A surface that mixes oily and charged side chains poses a chemical problem: a binder has to cover the nonpolar parts without depriving nearby polar groups of water and offering nothing in return. The site here, on a SUKH-4 family immunity protein from Streptomyces hokutonensis, was such a mixture, and the binder was a nanobody. Nothing was measured in a laboratory; every structure and every effect came from computational prediction.

Target sequence: MEGFLTTLRYHYAEEYVSVVGDQSAREYLVNRGIPETEGFFAGGVSGDQEKVTTSLGLSLLYIGRADDPRGFFAIGCENGEVYYVMPHATFLANSSPRQFAESLEMYVSVTSDRSIVDDPEAVEGALRSALIGIDPPAIEDSGSLWNDVLSDVMIGIYGDDEEDD

Starting nanobody: QVQLVESGGGLVQAGGSLRLSCAASGSTSDIYIIGWYRQAPGKQREVVATSDGWGTPNYADSVKGRFTISRDNDKNTVDLQMNNLKPEDTADYYCRAEKALGFLRSRDYWGQGTQVTVSS

Computed backbone of the complex, before any changes:
């Protein structure tokens, strides 16, 4: 078994997240932070601290993005939920920043597990089981972020710069 | 499906201007990058200018300051204003759209192209 790799985590300043009404979400973002996850999540802030109002009427605070310009991750100012925001759509990612962080950790753990990594069905099954335990709403309905990720994992698309399907 | 139709190509003198237009139709709501590529005879296709779903432009170094991309989401068009044209801008110009199918998946669509010839 390979040794444990250190995971960097992005921590938010208290003043940046002060617009988030959910106290446990603010405390998690400040004190634990969100794991930097290559290809999936890089933490960051908007220079203007500007909230984005979505088509759902949510006030969202930017917290990071993946590498490409498809969208960004944000936290709901009223409810502490984590969303993935695209120009024309907003998807629930997780019910809280804690559950988002735990889901990212499981994604990395499962997609790098050498005992199953070459078997996409086994990877998908392990990830699905973990997500059910962490945050069942995150995989409800086909429109959620993690449900979409699970579909890609099933066909061998996950986590890696060197994309041989 | 997405269909892309280019227009506006032609013959122009060096130092002149042309405006290319790409009209997108079909299921266009999740196009997250759209822009222009070009290919000169015997060369590889190269990016010229792109606009993402947020309206942020990106340009090849060889065209910065001369070309301007603009995107109109209401009309589903992307235009390329090409000023101070040079003979090395001679190429077939293609509209390309990248549509998100999910968080990790996308699909590319290409137009048939429009020819730009810049005479010296």
């Amino acid at each position: 078994m390979e040794g444990f790799l250190t995971t960097l985590r992005y921590h938010y300043a208290e003043e940046y997240v002060s617009v988030v009404g959910d106290q446990s979400a603010r405390e998690y973002l400040v004190n634990r932070g969100i794991p930097e996850t290559e290809g999936f999540f890089a933490g960051g802030v908007s220079g203007d601290q500007e909230k984005v109002t979505t088509s759902l009427g949510l006030s969202l605070l930017y917290i990071g993005r993946a590498d490409d310009p498809r969208g960004f991750f944000a936290i709901g100012c009223e409810n502490g939920e984590v969303y993935y925001v695209m120009p024309h759509a907003t998807f629930l990612a997780n019910s809280s920043p804690r559950q988002f962080a735990e889901s990212l950790e499981m994604y990395v753990s499962v997609t790098s597990d050498r005992s199953i990594v070459d078997d996409p069905e086994a990877v998908e099954g392990a990830l699905r089981s973990a997500l059910i335990g962490i945050d069942p709403p995150a995989i409800e309905d086909s429109g959620s972020l993690w449900n979409d990720v699970l579909s890609d994992v099933m066909i061998g698309i996950y986590g890696d710069d060197e994309e041989d399907d | 499906q997405v269909q892309l139709v280019e227009s506006g190509g032609g013959l122009v003198q060096a130092g002149g201007s042309l405006r290319l237009s790409c009209a997108a139709s079909g299921s266009t709501s999740d196009i997250y990058i759209i822009g222009w590529y070009r290919q000169a005879p015997g060369k590889q296709r190269e990016v010229v200018a792109t606009s993402d779903g947020w309206g942020t432009p990106n340009y090849a170094d060889s065209v910065k300051g001369r070309f301007t991309i603009s995107r109109d989401n209401d009309k589903n068009t992307v235009d390329l204003q090409m000023n101070n044209l040079k003979p090395e801008d001679t190429a077939d110009y293609y509209c390309r759209a990248e549509k998100a199918l999910g968080f990790l998946r996308s699909r590319d669509y290409w137009g048939q192209g429009t020819q730009v010839t810049v005479s010296s």

Residues were numbered sequentially along each chain, not by an antibody scheme. Each mutant was built on the baseline, the best design up to that point, and compared with it.

The first mutant combined Phe103Tyr and Leu104Phe in the nanobody's CDR3 loop. Phe103 had nestled among the target's Phe40, Ala66, Phe73, Tyr84, Leu145 and Val149, while Leu104 lay against Asp152 and Ile157. The pair was predicted to bind better and became the baseline. Tyr103 kept most of its nonpolar neighbours and hydrogen-bonded to the backbone of Phe40, and Phe104 reached further, to Phe40, Tyr107 and Gly159. The added polar anchor and the broader ring could each have contributed.

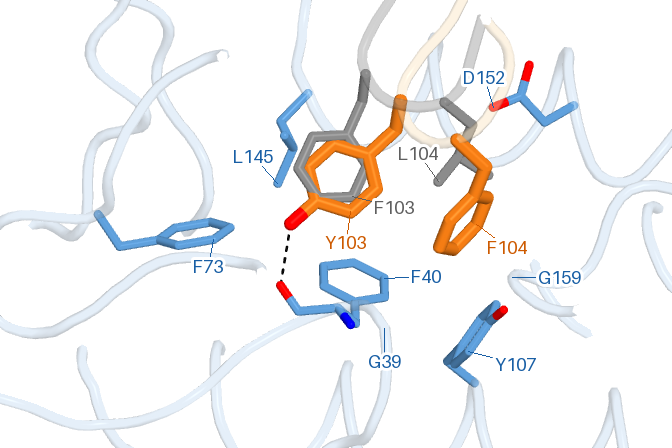
Phe103Tyr and Leu104Phe near the target's Phe40, Phe73, Tyr107 and Asp152, with old side chains gray, new ones orange and target residues blue. Dashes in these pictures mark polar contacts in a single prediction; a bond that most other predictions lack is treated as absent in the text.

Arg105Asn replaced a CDR3 residue that formed a salt bridge with the target's Asp152, touched Ile155 and Ile157, and hydrogen-bonded to Arg70 through its backbone. This was predicted to stabilize the complex, and it was kept. Asn105 gave up the salt bridge and Ile155 but gained a backbone hydrogen bond to Asp152. A compact, neutral side chain may have let the main chain settle more favorably.

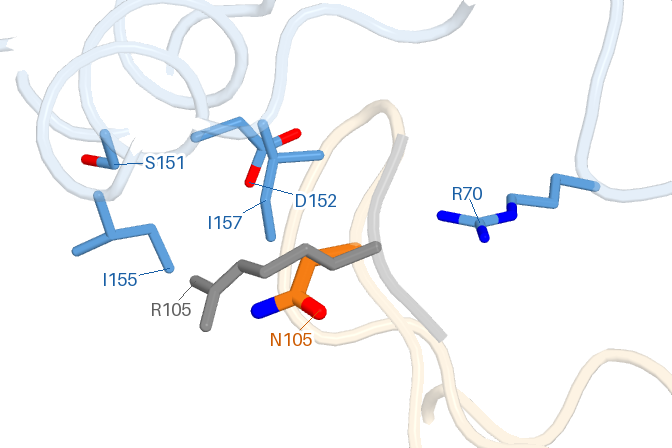
Arg105Asn with the target's Arg70, Asp152, Ile155 and Ile157.

Next came Ser106Asn, at a CDR3 position that only grazed the target's Arg70. The mutant was predicted to bind far worse. Asn106 itself still just brushed Arg70, but the nanobody shifted: Tyr32 and Ile33 left the target's Pro69, and Glu98 and Lys99 formed salt bridges with Arg70 and Asp148. The local contacts did not explain so large an effect.

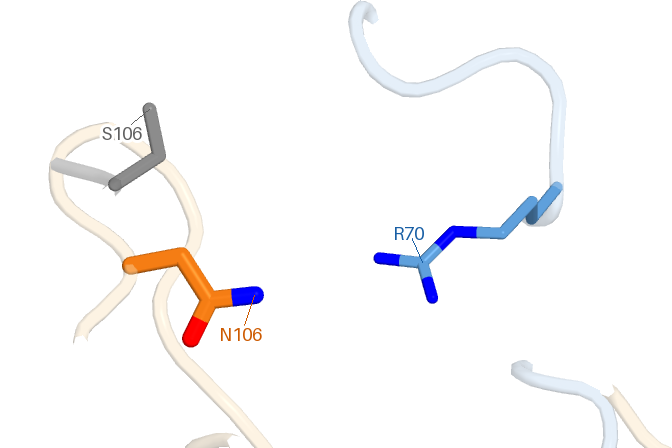
Ser106Asn beside the target's Arg70.

Gly102Ala, Tyr103Gly and Ser106Leu were tried together. Gly102 had made a backbone hydrogen bond to the target's Arg70, Tyr103 had filled the nonpolar pocket, and Ser106 had sat at the margin. The combination was predicted to be very harmful, and no reliable binding arrangement emerged. Emptying the pocket was a plausible cause, though the other replacements could have shared the blame.

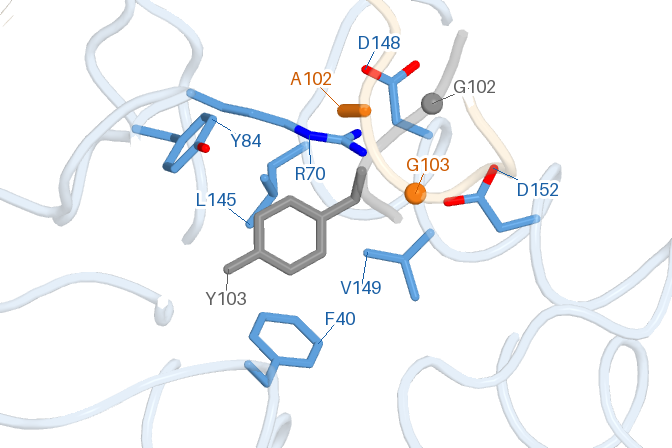
Tyr103Gly and Gly102Ala laid onto the earlier design's pose, near the target's Phe40, Arg70, Tyr84 and Asp152.

Another mutant joined Asp52Leu in CDR2 with Tyr103Met and Phe104Tyr. Asp52 had rested on the target's Pro69, and both aromatic residues on Phe40 and its surroundings. These replacements were predicted to destabilize the complex severely, leaving the nanobody's placement uncertain. Methionine lacks tyrosine's flat ring and hydroxyl, and a new hydroxyl at 104 might have found no partner, but neither effect was isolated.

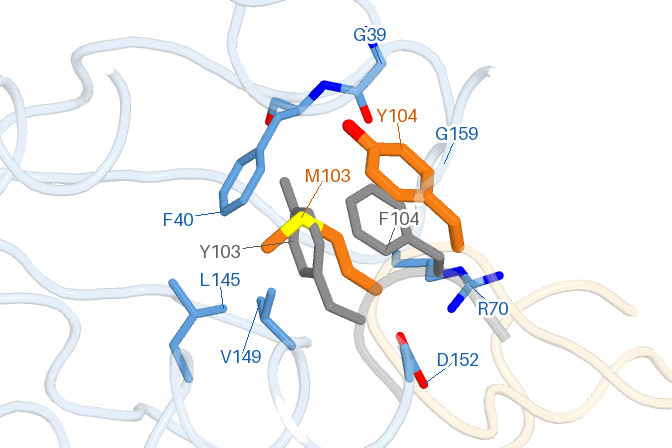
Tyr103Met and Phe104Tyr laid onto the earlier design's pose, near the target's Phe40, Leu145, Val149 and Asp152.

Asn105His changed a residue that touched the target's Ile157 and held Arg70 and Asp152 through its backbone. Worse binding was predicted. His105 lay against Ile155 and Ile157 but lost both hydrogen bonds, and the nanobody's Ala100 came away from Arg70. The ring probably drew the main chain out of position.

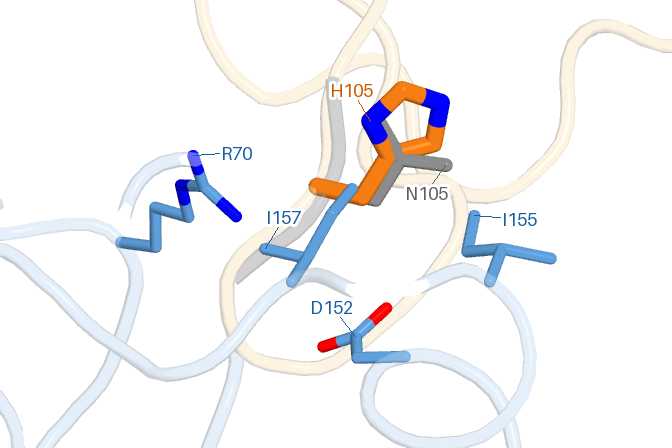
Asn105His with the target's Arg70, Asp152, Ile155 and Ile157.

In CDR1, Ser29Gly removed a side chain from a position in only faint contact with the target's His88. It was predicted to be harmless but no help, so the baseline stood. Gly29 had no consistent contact, suggesting that little depended on this spot.

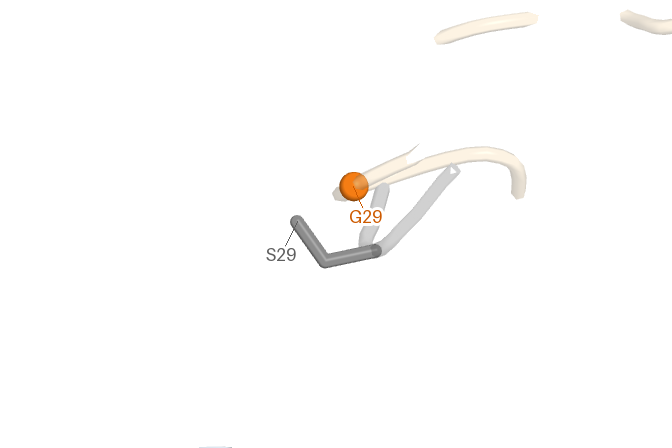
Ser29Gly, with no target residue close enough to be drawn.

Gly102Ser was then paired with Tyr103Phe, altering the glycine bonded to the target's Arg70 and the tyrosine bonded to Phe40. This mutant was predicted to bind worse. Ser102 added a hydrogen bond to Asp152, while Phe103 stayed in the pocket without the bond to Phe40, and the nanobody's Phe104 lost its backbone link to Arg70. The new bond apparently did not repay the losses.

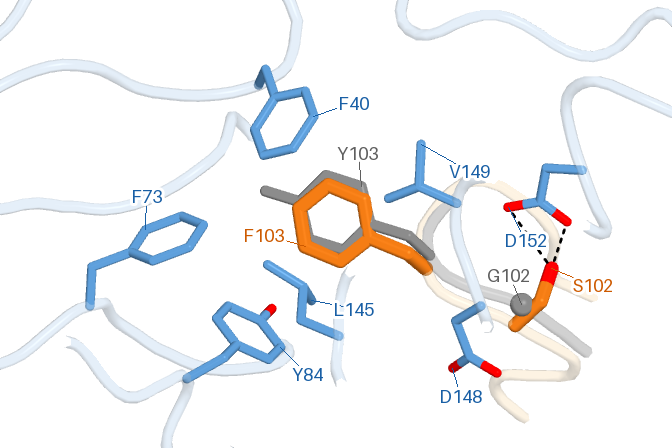
Tyr103Phe and Gly102Ser near the target's Phe40, Phe73, Asp148 and Asp152.

Asp52Leu, Gly53Ser and Gly102Lys altered residues that had, respectively, rested on the target's Pro69, skimmed Pro87 and bonded to Arg70. Together they were predicted to be strongly destabilizing, with no dependable pose. Lysine might seem suited to the target's nearby aspartates, but losing two glycines may have restricted the shapes the loops could adopt.

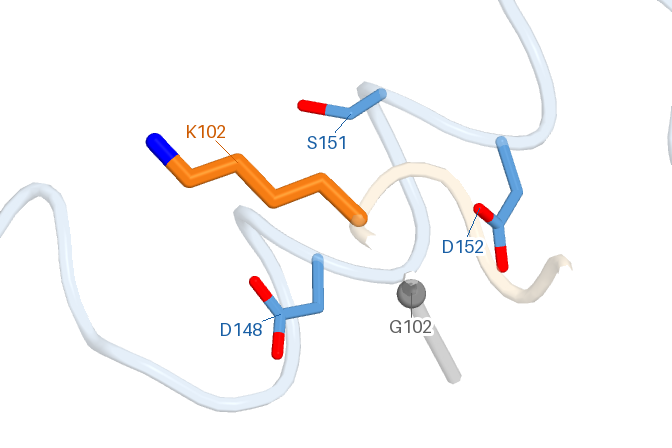
Gly102Lys laid onto the earlier design's pose, near the target's Asp148, Ser151 and Asp152.

Ile33Glu, Tyr103Phe and Asn105Ser came as a set. Ile33 had leaned on the target's Pro69, Tyr103 had bonded to Phe40, and Asn105 had contacted Arg70, Asp152 and Ile157. The set was predicted to be harmful. Glu33 found no lasting partner, Phe103 lacked the bond to Phe40, and Ser105 bonded to Asp152 but released Arg70 and Ile157. The nanobody's Tyr32 and Asp52 also left Pro69, so the cost may have been spread widely.

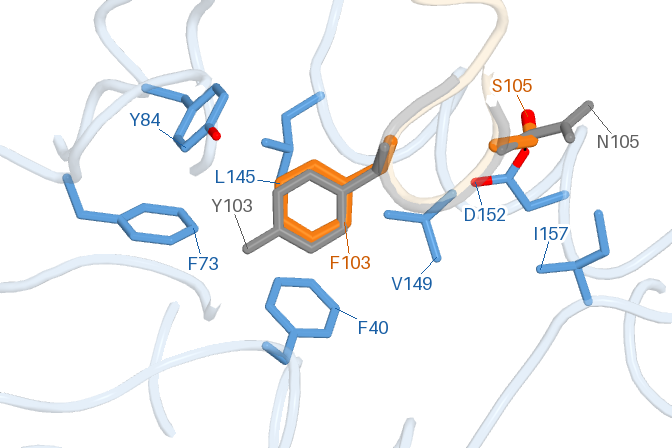
Tyr103Phe and Asn105Ser near the target's Phe40, Phe73, Asp152 and Ile157.

Gly102His with Tyr103Phe revisited the neighbours that bonded to the target's Arg70 and Phe40. The prediction was for worse binding. His102 kept the link to Arg70, lay along Asp148, Ser151 and Asp152, and hydrogen-bonded to Asp152, so a large side chain could be accommodated. The missing tyrosine hydroxyl, the loss of glycine's flexibility, or both probably outweighed those contacts.

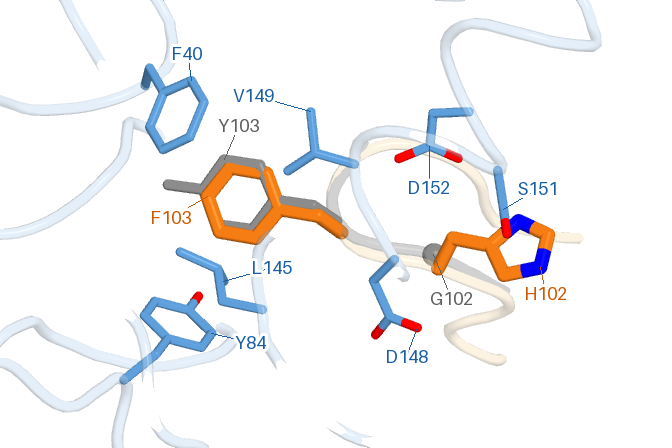
Tyr103Phe and Gly102His near the target's Phe40, Asp148, Ser151 and Asp152.

Gly102Val changed only the glycine whose backbone met the target's Arg70. It was predicted to bind far worse, and no trustworthy pose remained. Since histidine had fitted, size alone was an unlikely explanation. Valine branches close to the main chain and may have been especially ill suited to a bend that glycine made easily.

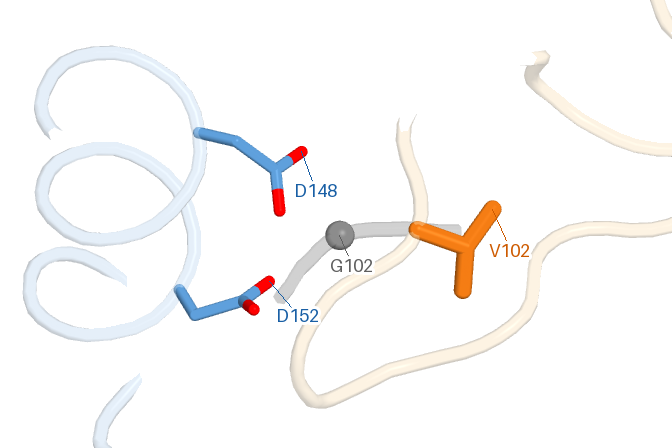
Gly102Val near the target's Asp148 and Asp152.

Tyr32Ile, Thr56Ile and Ser106Arg spanned all three CDRs. Tyr32 had contacted the target's Pro69 and hydrogen-bonded to Arg70, Thr56 had no regular partner, and Ser106 grazed Arg70. This mutant was predicted to bind better and became the baseline. Ile32 settled against Arg70, Met86 and His88, while Ile56 remained without a partner. Arg106 formed a salt bridge with Asp68, despite lying near the like-charged Arg70. Elsewhere the nanobody let go of Pro69, as its Asp30 reached His88 and its Glu98 paired with Arg70. The new packing and charge pairing probably helped, but no single replacement could be credited.

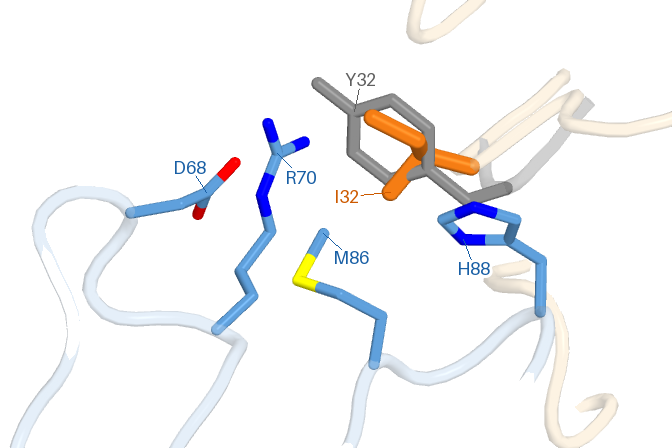
Tyr32Ile, with the old binder laid onto the new pose, near the target's Asp68, Arg70, Met86 and His88.

On that baseline, Gly102Trp and Arg106Asp replaced a glycine now only brushing the target's Asp148 and Asp152, and the arginine paired with Asp68. They were predicted to be severely harmful, and the pose became unreliable. Aspartate would be expected to repel Asp68, and tryptophan may have distorted the loop.

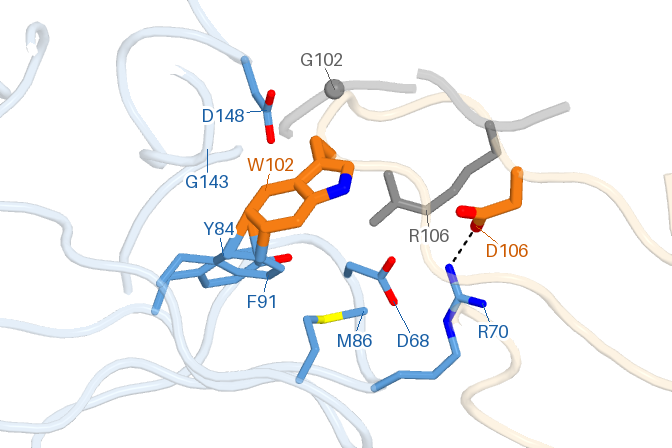
Gly102Trp and Arg106Asp near the target's Asp68, Arg70, Met86 and Asp148.

Gly102Ser and Arg106Ser changed the same lightly touching glycine and salt-bridged arginine. This pair was predicted to destabilize the complex. Ser102 bonded to the target's Arg70 and Asp152, and the nanobody's Trp54 regained its bond to Pro69, but the Asp68 salt bridge vanished, along with Glu98's pairing with Arg70 and Asp30's contact with His88. Arg106 may have supported that arrangement, although the change at 102 clouded the comparison.

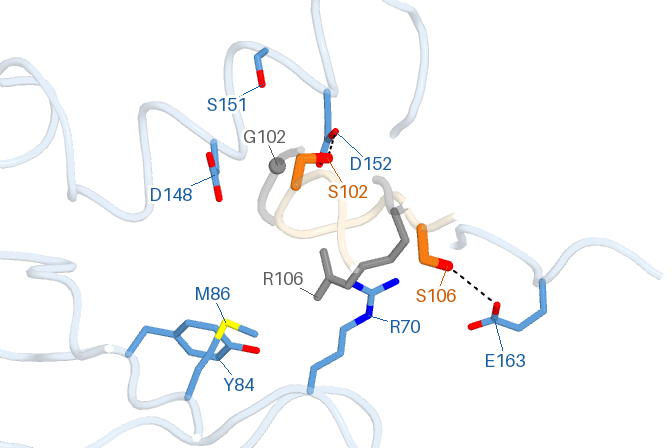
Arg106Ser and Gly102Ser near the target's Arg70, Met86, Asp148 and Asp152.

The best design overall carried Tyr32Ile, Thr56Ile, Phe103Tyr, Leu104Phe, Arg105Asn and Ser106Arg. It was predicted to bind far better than the starting nanobody, with a confidently modelled interface.

Final nanobody: QVQLVESGGGLVQAGGSLRLSCAASGSTSDIIIIGWYRQAPGKQREVVATSDGWGIPNYADSVKGRFTISRDNDKNTVDLQMNNLKPEDTADYYCRAEKALGYFNRRDYWGQGTQVTVSS

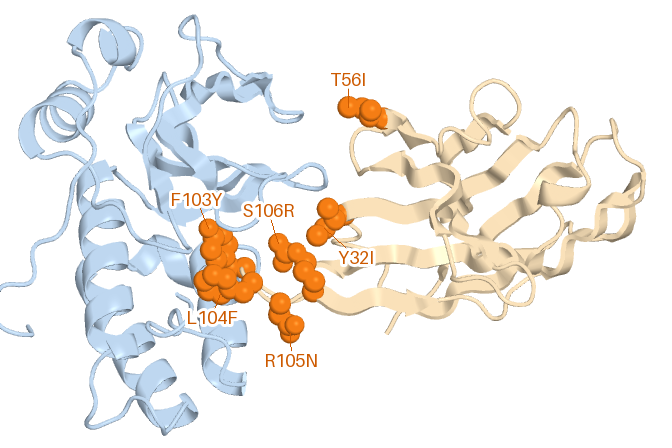
The whole final complex, with the target pale blue, the nanobody pale orange and side chains that differ from the start as orange spheres.

For this target, the predictions favored an interface centred on CDR3. Tyrosine at 103 filled the pocket lined by the target's Phe40, Phe73, Tyr84, Leu145 and Val149 while bonding to the backbone of Phe40 and Asp67. Phenylalanine at 104 covered Phe40, Tyr107 and Ile157, and asparagine at 105 accompanied a close backbone grip on Asp152. Around this core, the favored arrangement placed the nanobody's nonpolar Ile32 and Trp54 against the target's Met86, with positive Arg106 opposite Asp68 and negative Glu98 opposite Arg70.

The predictions argued against histidine at 105, asparagine at 106 and valine at 102. Every mutant that gave up Gly102 or Tyr103 fared worse, although most carried other replacements too. Extra hydrogen bonds or salt bridges did not by themselves ensure better predicted binding, so the safer course appeared to be preserving the loop's shape and its aromatic core.